User: The target is a barstar (barnase inhibitor) domain-containing protein from Actinomycetes.

Target sequence: MSYDLAVWEGQRPTDNRSAGRVFEDLYDRFLDDDDAVHPPTERISAFVGALLNRWRDATEDVEEASPWAAGPLICGAGGPLVYLPLRWDRAEEASAYVADLADSMGLVCFDVQENGLRP

Starting minibinder: MTFEEVLEYYYEAEENPTEETLKAFERAIIRFAQENEDLLDLLEYILDELEEFYVELFRAEGYSDEEAKEEARDEVDFLQFRIRIRRRHR

A model of the two together, with the target as the first chain:
């Protein structure tokens, strides 16, 4: 079981329901299409890199010290969107860090678990 | 998560359909779906009940019958989307 966040580049939605609709649209366009490759944007790539500076990618995490439930993190990114599954036992700390970093970089963070924007 | 455990959340939501009880019910549904991919047919009835509980919630918030049904359908559709994508990323 994982605690999932979505982070994307774009206009911040006005409320949680509209955020969910934006997330679904971006996911369908950039992550759900198995026949297309959608390189992440420069800002999403930089965001993923910053996350990996804080905690090693799951593929390099021998001691299970990182909160990432899946890796490489960049494989969950497409265009303006990255989908981030977090280990359940690390979710409180890691989700807060992810949300704060996204905000500092002008990105939108949506909590798929709680069905709402962060912060 | 067993189906019997999902029904415990269903009964709580049925007795008191609030944003909090419906969120707890949704979390149970998602967990059941993740752990029991061969039993997803059991969720059809449960999702219909959840939709009705959302109608009750939205009507209590002042939505018309038609608006409440539309918003409730949207909530259930989004839950099904969340179930689908979590299966891809597990």
């Amino acid at each position: 079981m994982s605690y999932d966040l979505a982070v994307w580049e774009g206009q911040r939605p006005t409320d949680n329901r509209s955020a969910g609709r934006v997330f679904e649209d971006l996911y369908d366009r950039f992550l759900d299409d198995d026949d297309a490759v959608h390189p992440p944007t420069e800002r999403i790539s930089a965001f993923v890199g910053a996350l990996l500076n804080r905690w090693r990618d799951a593929t390099e995490d021998v001691e299970e010290a990182s909160p990432w439930a899946a890796g490489p993190l960049i494989c969950g990114a497409g265009g303006p969107l990255v989908y981030l599954p977090l280990r359940w036992d690390r979710a409180e700390e890691a989700s807060a860090y992810v949300a704060d970093l996204a905000d500092s970089m002008g990105l939108v963070c949506f909590d798929v678990q709680e069905n709402g924007l962060r912060p | 998560m067993t189906f019997e455990e999902v029904l415990e959340y269903y009964y709580e939501a049925e007795e008191n359909p609030t944003e909090e009880t419906l969120k707890a019910f949704e979390r149970a549904i998602i967990r059941f779906a993740q752990e029991n991919e061969d039993l997803l047919d059991l969720l059809e009835y449960i999702l219909d009940e959840l939709e009705e509980f959302y109608v009750e919630l939205f009507r209590a918030e002042g939505y018309s019958d038609e608006e409440a049904k539309e918003e409730a359908r949207d909530e259930v559709d989004f839950l099904q989307f969340r179930i689908r994508i979590r299966r891809r990323h597990r």

All structures and binding outcomes here are predictions, with no affinity measurements behind them.

In the first trial, what does F58E/E71Q/F81N do to the binder?

Reply: It is expected to make a weaker binder, so the starting design remains the incumbent. Originally, binder F58 rests against target R17, E71 forms a salt bridge with that arginine, and F81 lies against target F23, E24 and Y27. The variant cannot be placed reliably. Losing aromatic packing is a plausible cause, but no single change can be blamed.

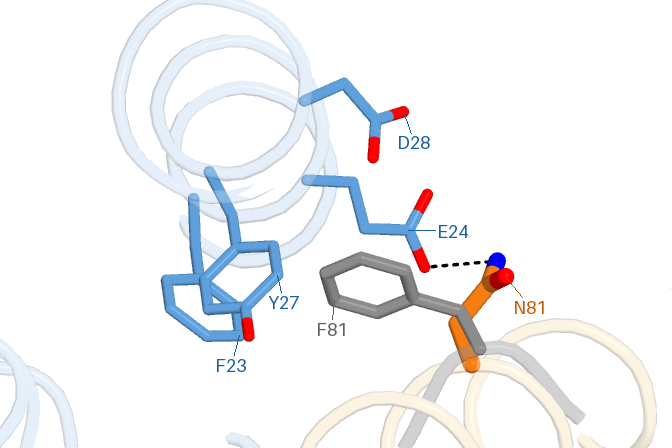
F81N beside target F23, E24, Y27 and D28, with the old side chain gray, the new one orange and target residues blue. Throughout, dashed lines are the polar contacts of just the one model drawn; the text goes by what most predictions agree on, which may be fewer bonds.

User: What about R84P?

Reply: A much weaker binder is expected. R84, in the binder's fourth helix, pairs with target D28 and D32, and the variant has no dependable pose. Proline removes the positive charge and probably also distorts the helix that supplies most of the interface.

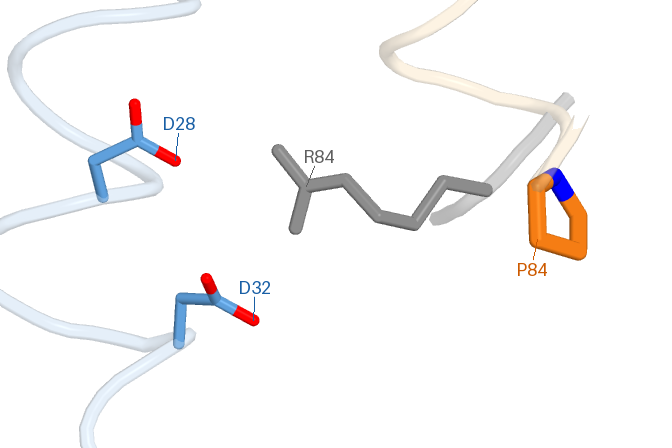
R84P laid onto the earlier design's pose, near target D28 and D32.

User: How does F81L/R84M fare?

Reply: This is expected to be a far weaker binder than the incumbent. Its placement is uncertain, although both new residues suit a helix. Leucine may cover target F23 and Y27 less fully than phenylalanine, and methionine cannot form salt bridges with target D28 and D32.

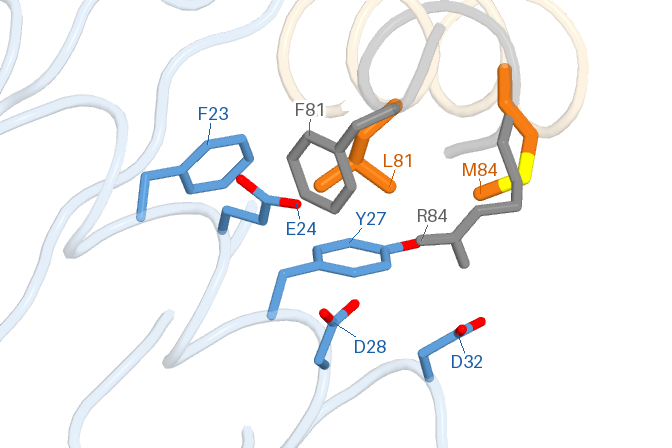
F81L/R84M with target F23, E24, Y27, D28 and D32.

User: And E71A/F81R/R82E?

Reply: The prediction is a much weaker binder. In the incumbent, R82 hydrogen-bonds to the backbone of target V112 and packs against V112 and N115. The trial reverses that charge, puts arginine where F81 meets aromatic rings, and removes E71's pairing with target R17. Any of these could matter, and no reliable pose emerges.

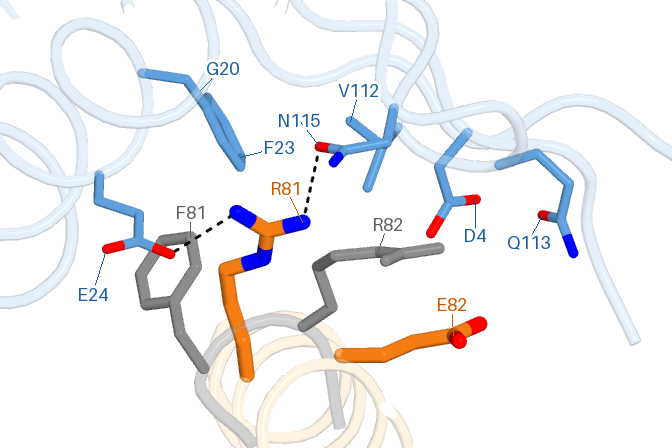
F81R/R82E with target residues including F23, E24, V112 and N115.

User: What happens with Q34R?

Reply: Expected binding is about the same, and the incumbent stays. Either residue, in the binder's second helix, only grazes target M1. Elsewhere, binder R27, R31 and F78 lose contact with target E114, M1 and F110 respectively, at no evident cost.

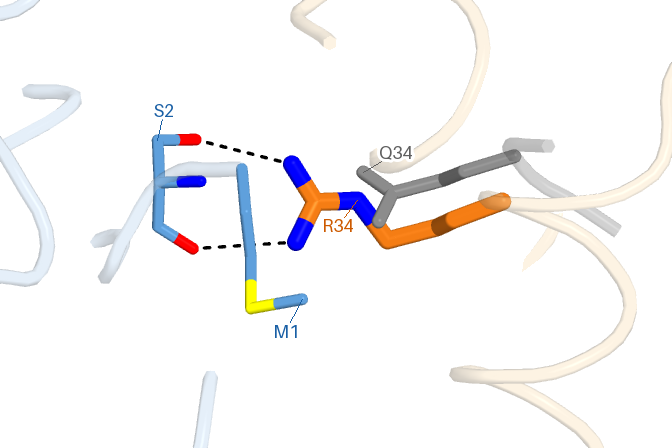
Q34R near target M1 and S2.

User: What does R27M/F58L/E71N give?

Reply: A comparable binder is expected, so it is not adopted. Binder M27 packs against target E114 in place of a salt bridge. L58 loses touch with target R17, while N71 hydrogen-bonds to it instead of pairing by charge. Binder R82 gains a hydrogen bond to the backbone of target Q113. The original contacts appear replaceable, at least in this combination.

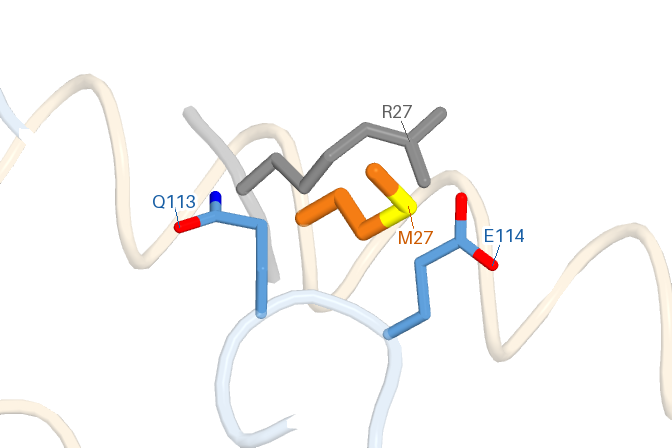
R27M beside target Q113 and E114.

User: How about R86K?

Reply: This is expected to be a stronger binder, and it becomes the incumbent. Like arginine, lysine in the fourth helix forms a salt bridge with target D4 and hydrogen-bonds to Q113 and the backbone of S2. Binder R31 also gains packing against target W88. The shorter cation may fit more comfortably, but its own contacts do not explain the gain.

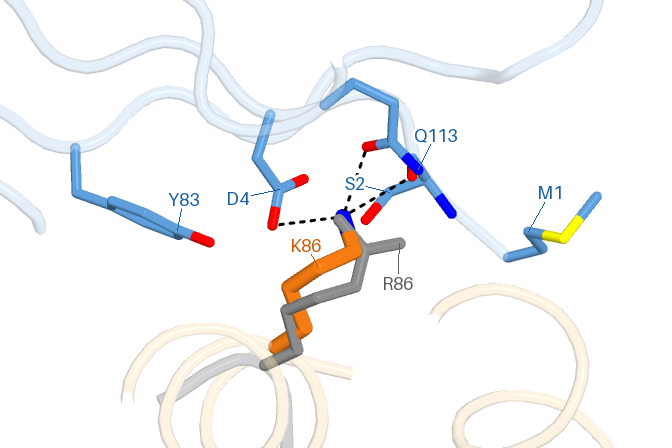
R86K among target M1, S2, D4, Y83 and Q113.

User: What does F81V do on that background?

Reply: It yields what is expected to be a far weaker binder. No trustworthy pose replaces F81's packing against target F23, E24 and Y27. Valine is probably too short to span that surface, and its branching near the backbone suits helices poorly.

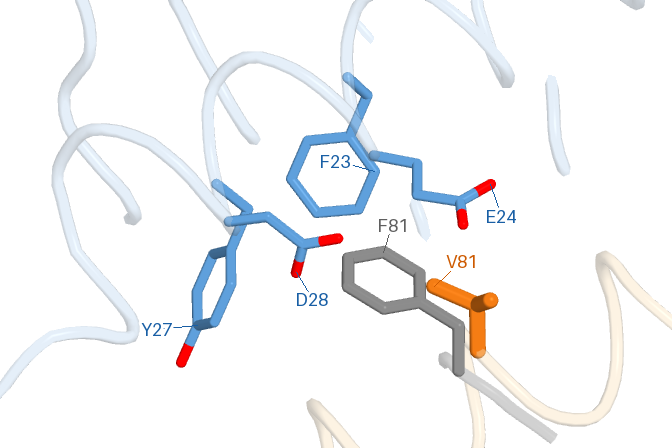
F81V with target F23, E24, Y27 and D28.

User: And E26K/Q34L/R88Y?

Reply: A weaker binder is expected. Binder R88 forms salt bridges with target D32 and D34 and hydrogen-bonds to the backbone of L31 and D32, whereas tyrosine merely brushes target Y27. Binder positions 26 and 34 lose their faint contacts, and R31 and R82 lose some packing, though K23 gains a salt bridge with target E114. Taking a cation away from the acidic loop is a likely cost, but the trial does not isolate it.

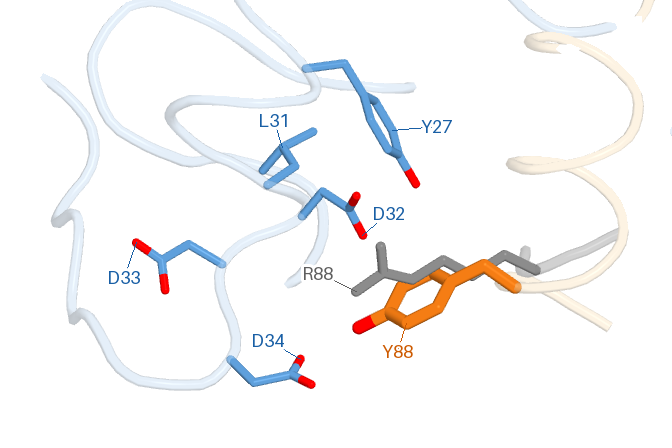
R88Y near target Y27, L31, D32, D33 and D34.

User: What comes of I85Y?

Reply: The variant is expected to be a much weaker binder. I85, on the fourth helix, nestles against target F23, Y27 and Y83, and with tyrosine the binder has no settled placement. A larger ring with a polar tip may crowd this aromatic patch.

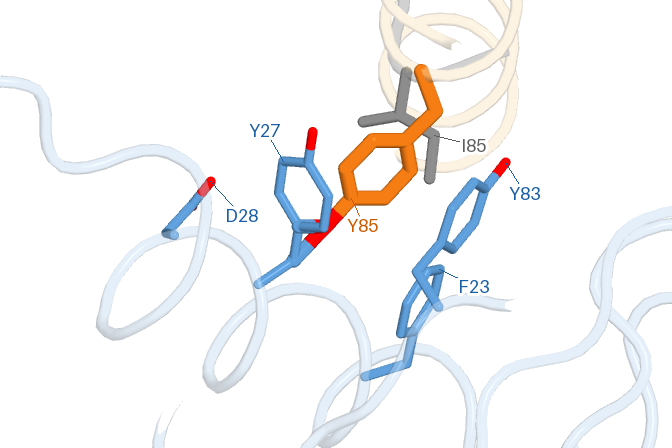
I85Y with target F23, Y27, D28 and Y83.

User: What about F81S?

Reply: Expect a far weaker binder. The pose is uncertain, and small, polar serine offers little to replace a ring against target F23 and Y27. Together with F81V, this suggests that the position needs a broad hydrophobic face.

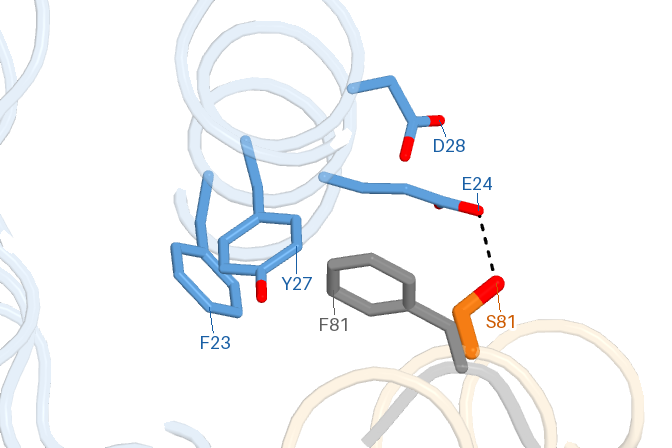
F81S beside target F23, E24, Y27 and D28.

User: How does F25L compare?

Reply: It is expected to be a stronger binder and is carried forward with R86K. Neither side chain at this second-helix position makes lasting contact with the target, so contacts offer no explanation. An effect on the binder's own packing is possible.

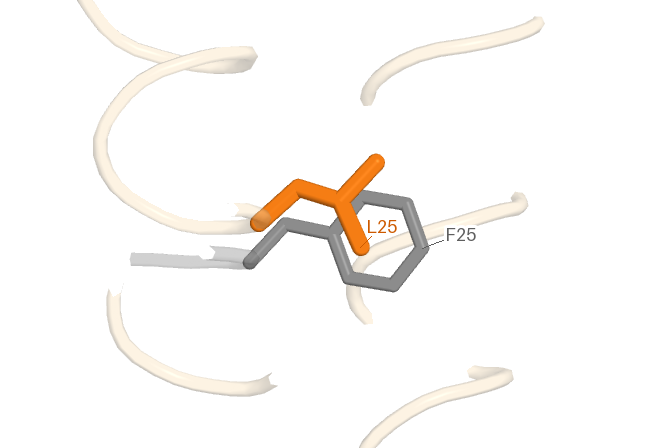
F25L, with no target residue close enough to be drawn.

User: What follows from I30L/L47Y/K69R?

Reply: A much stronger binder is expected, and all three changes join the incumbent. Binder I30 skims target V112, while L30 skims Q113 as well. Positions 47 and 69, in the third and fourth helices, have no persistent target contact before or after. New hydrogen bonds appear elsewhere, from binder Q34, E75 and R88 to target S2, N115 and Y27 respectively. The helices may seat differently, though no one change can take the credit.

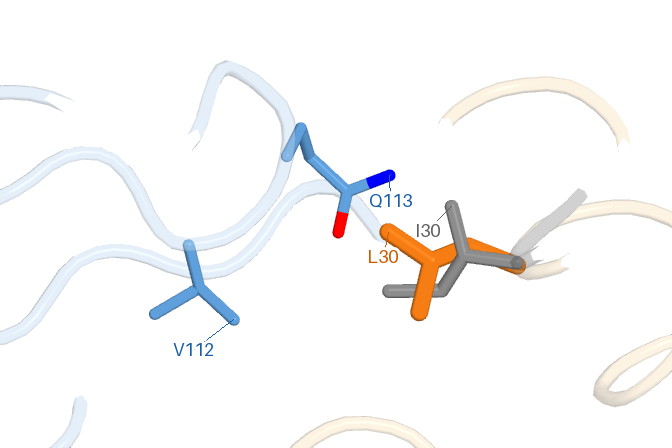
I30L near target V112 and Q113.

User: And K23N/Y63L?

Reply: This pair is expected to give a stronger binder, the new incumbent. Binder position 23 stays in only glancing contact with target E114. Loop residue Y63 gives up its hydrogen bond to target R17, with no steady contact from leucine, while binder R27 gains packing against target Q113. These shifts do not clearly account for the improvement.

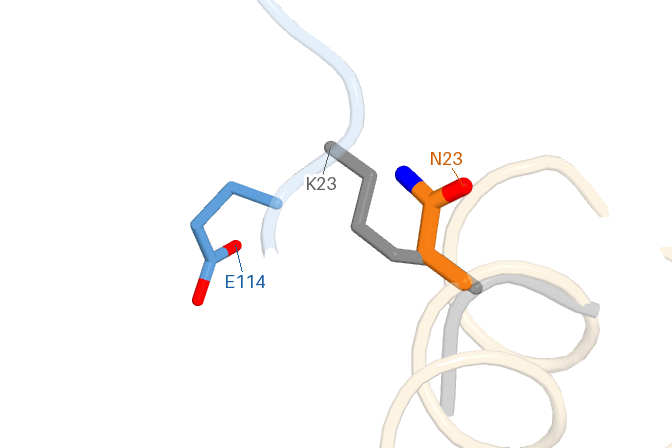
K23N beside target E114.

User: What does E61A/R82Q do?

Reply: The result is expected to be a much weaker binder. A61 loses the salt bridge from the third helix to target R17. Q82 keeps the hydrogen bond to target V112's backbone and adds one to N115, but no longer packs against either. Binder R27 and R31 also lose packing, and new salt bridges from binder E71, E75 and R84 apparently do not compensate. Either change could be responsible.

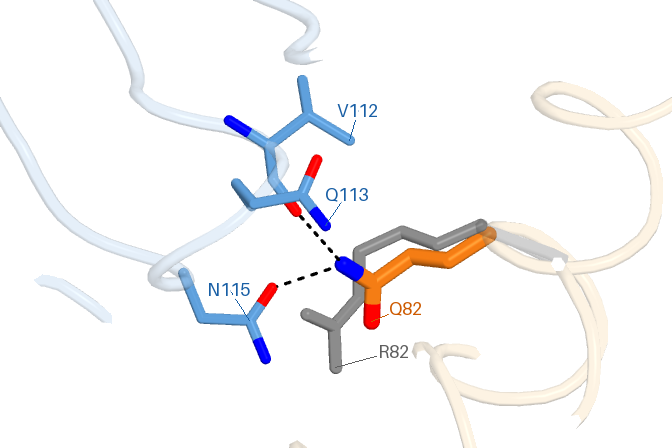
R82Q with target V112, Q113 and N115.

User: How does F78Q turn out?

Reply: A far weaker binder is the expectation. From the fourth helix, F78 reaches target G20, F23, E24, F110 and N115, while glutamine retains only G20. Glycine's lack of a side chain probably leaves room that a ring fills better than a flexible amide. Contacts with target R21 also rearrange, and binder R88 loses its hydrogen bond to target Y27.

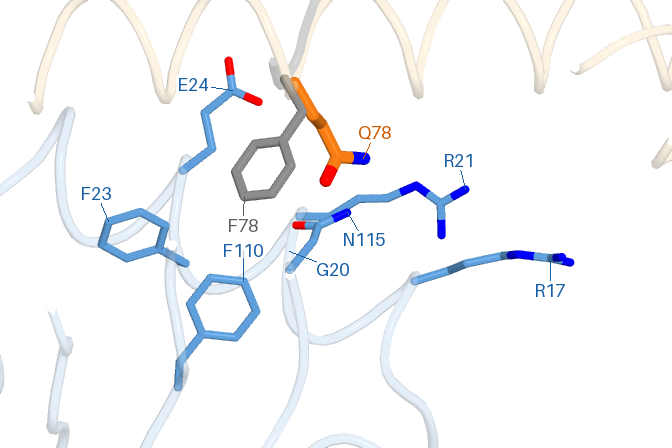
F78Q among target residues including G20, F23, E24, F110 and N115.

User: What about K86L?

Reply: It is expected to be a weaker binder, so lysine stays. Leucine packs against target D4 but loses the salt bridge to it and the hydrogen bonds to target S2 and Q113. Arginine and lysine both make those contacts, suggesting that this site prefers a positively charged donor.

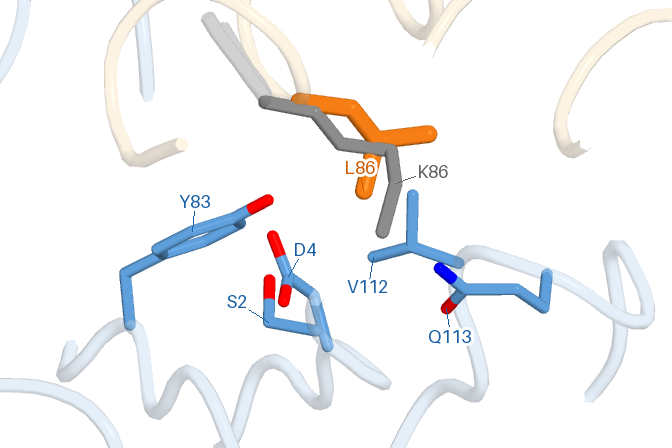
K86L with target S2, D4, Y83, V112 and Q113.

User: Which design comes out best, and what does this target want from a binder?

Reply: The best carries K23N/F25L/I30L/L47Y/Y63L/K69R/R86K and is expected to be a much stronger binder than the start, with a confidently predicted interface.

Its sequence is: MTFEEVLEYYYEAEENPTEETLNALERAILRFAQENEDLLDLLEYIYDELEEFYVELFRAEGLSDEEAREEARDEVDFLQFRIRIKRRHR

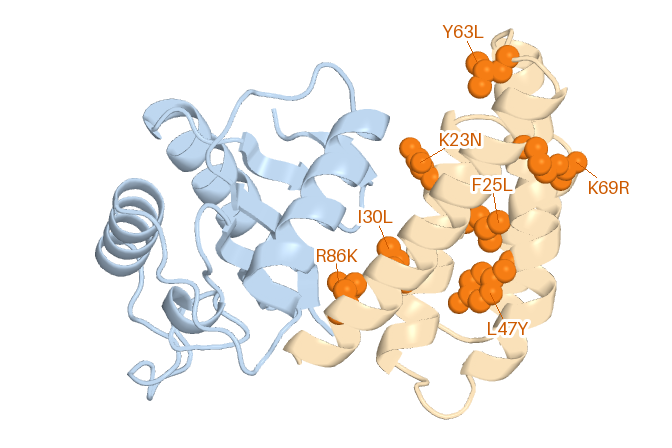
The final complex, with the target pale blue, the binder pale orange and side chains that differ from the start as orange spheres.

The predictions favor an interface carried by the binder's fourth helix, with a hydrophobic center around target F23: phenylalanine at 78 and 81, and isoleucine at 85, with H89 alongside against target Y27 and Y83. Around this they favor positive side chains, with binder R84 and R88 facing the acidic loop around target D32, K86 at target D4, and R82 at target V112. The evidence for those arginines is less direct, coming from combined changes or a proline.

The binder's second helix and its contacts with target R17 tolerate more variation, and positions off the interface are worth exploring, as F25L shows. The predictions argue against small or polar replacements for the central rings, tyrosine at 85, proline in the binding helix, and removing its positive charges.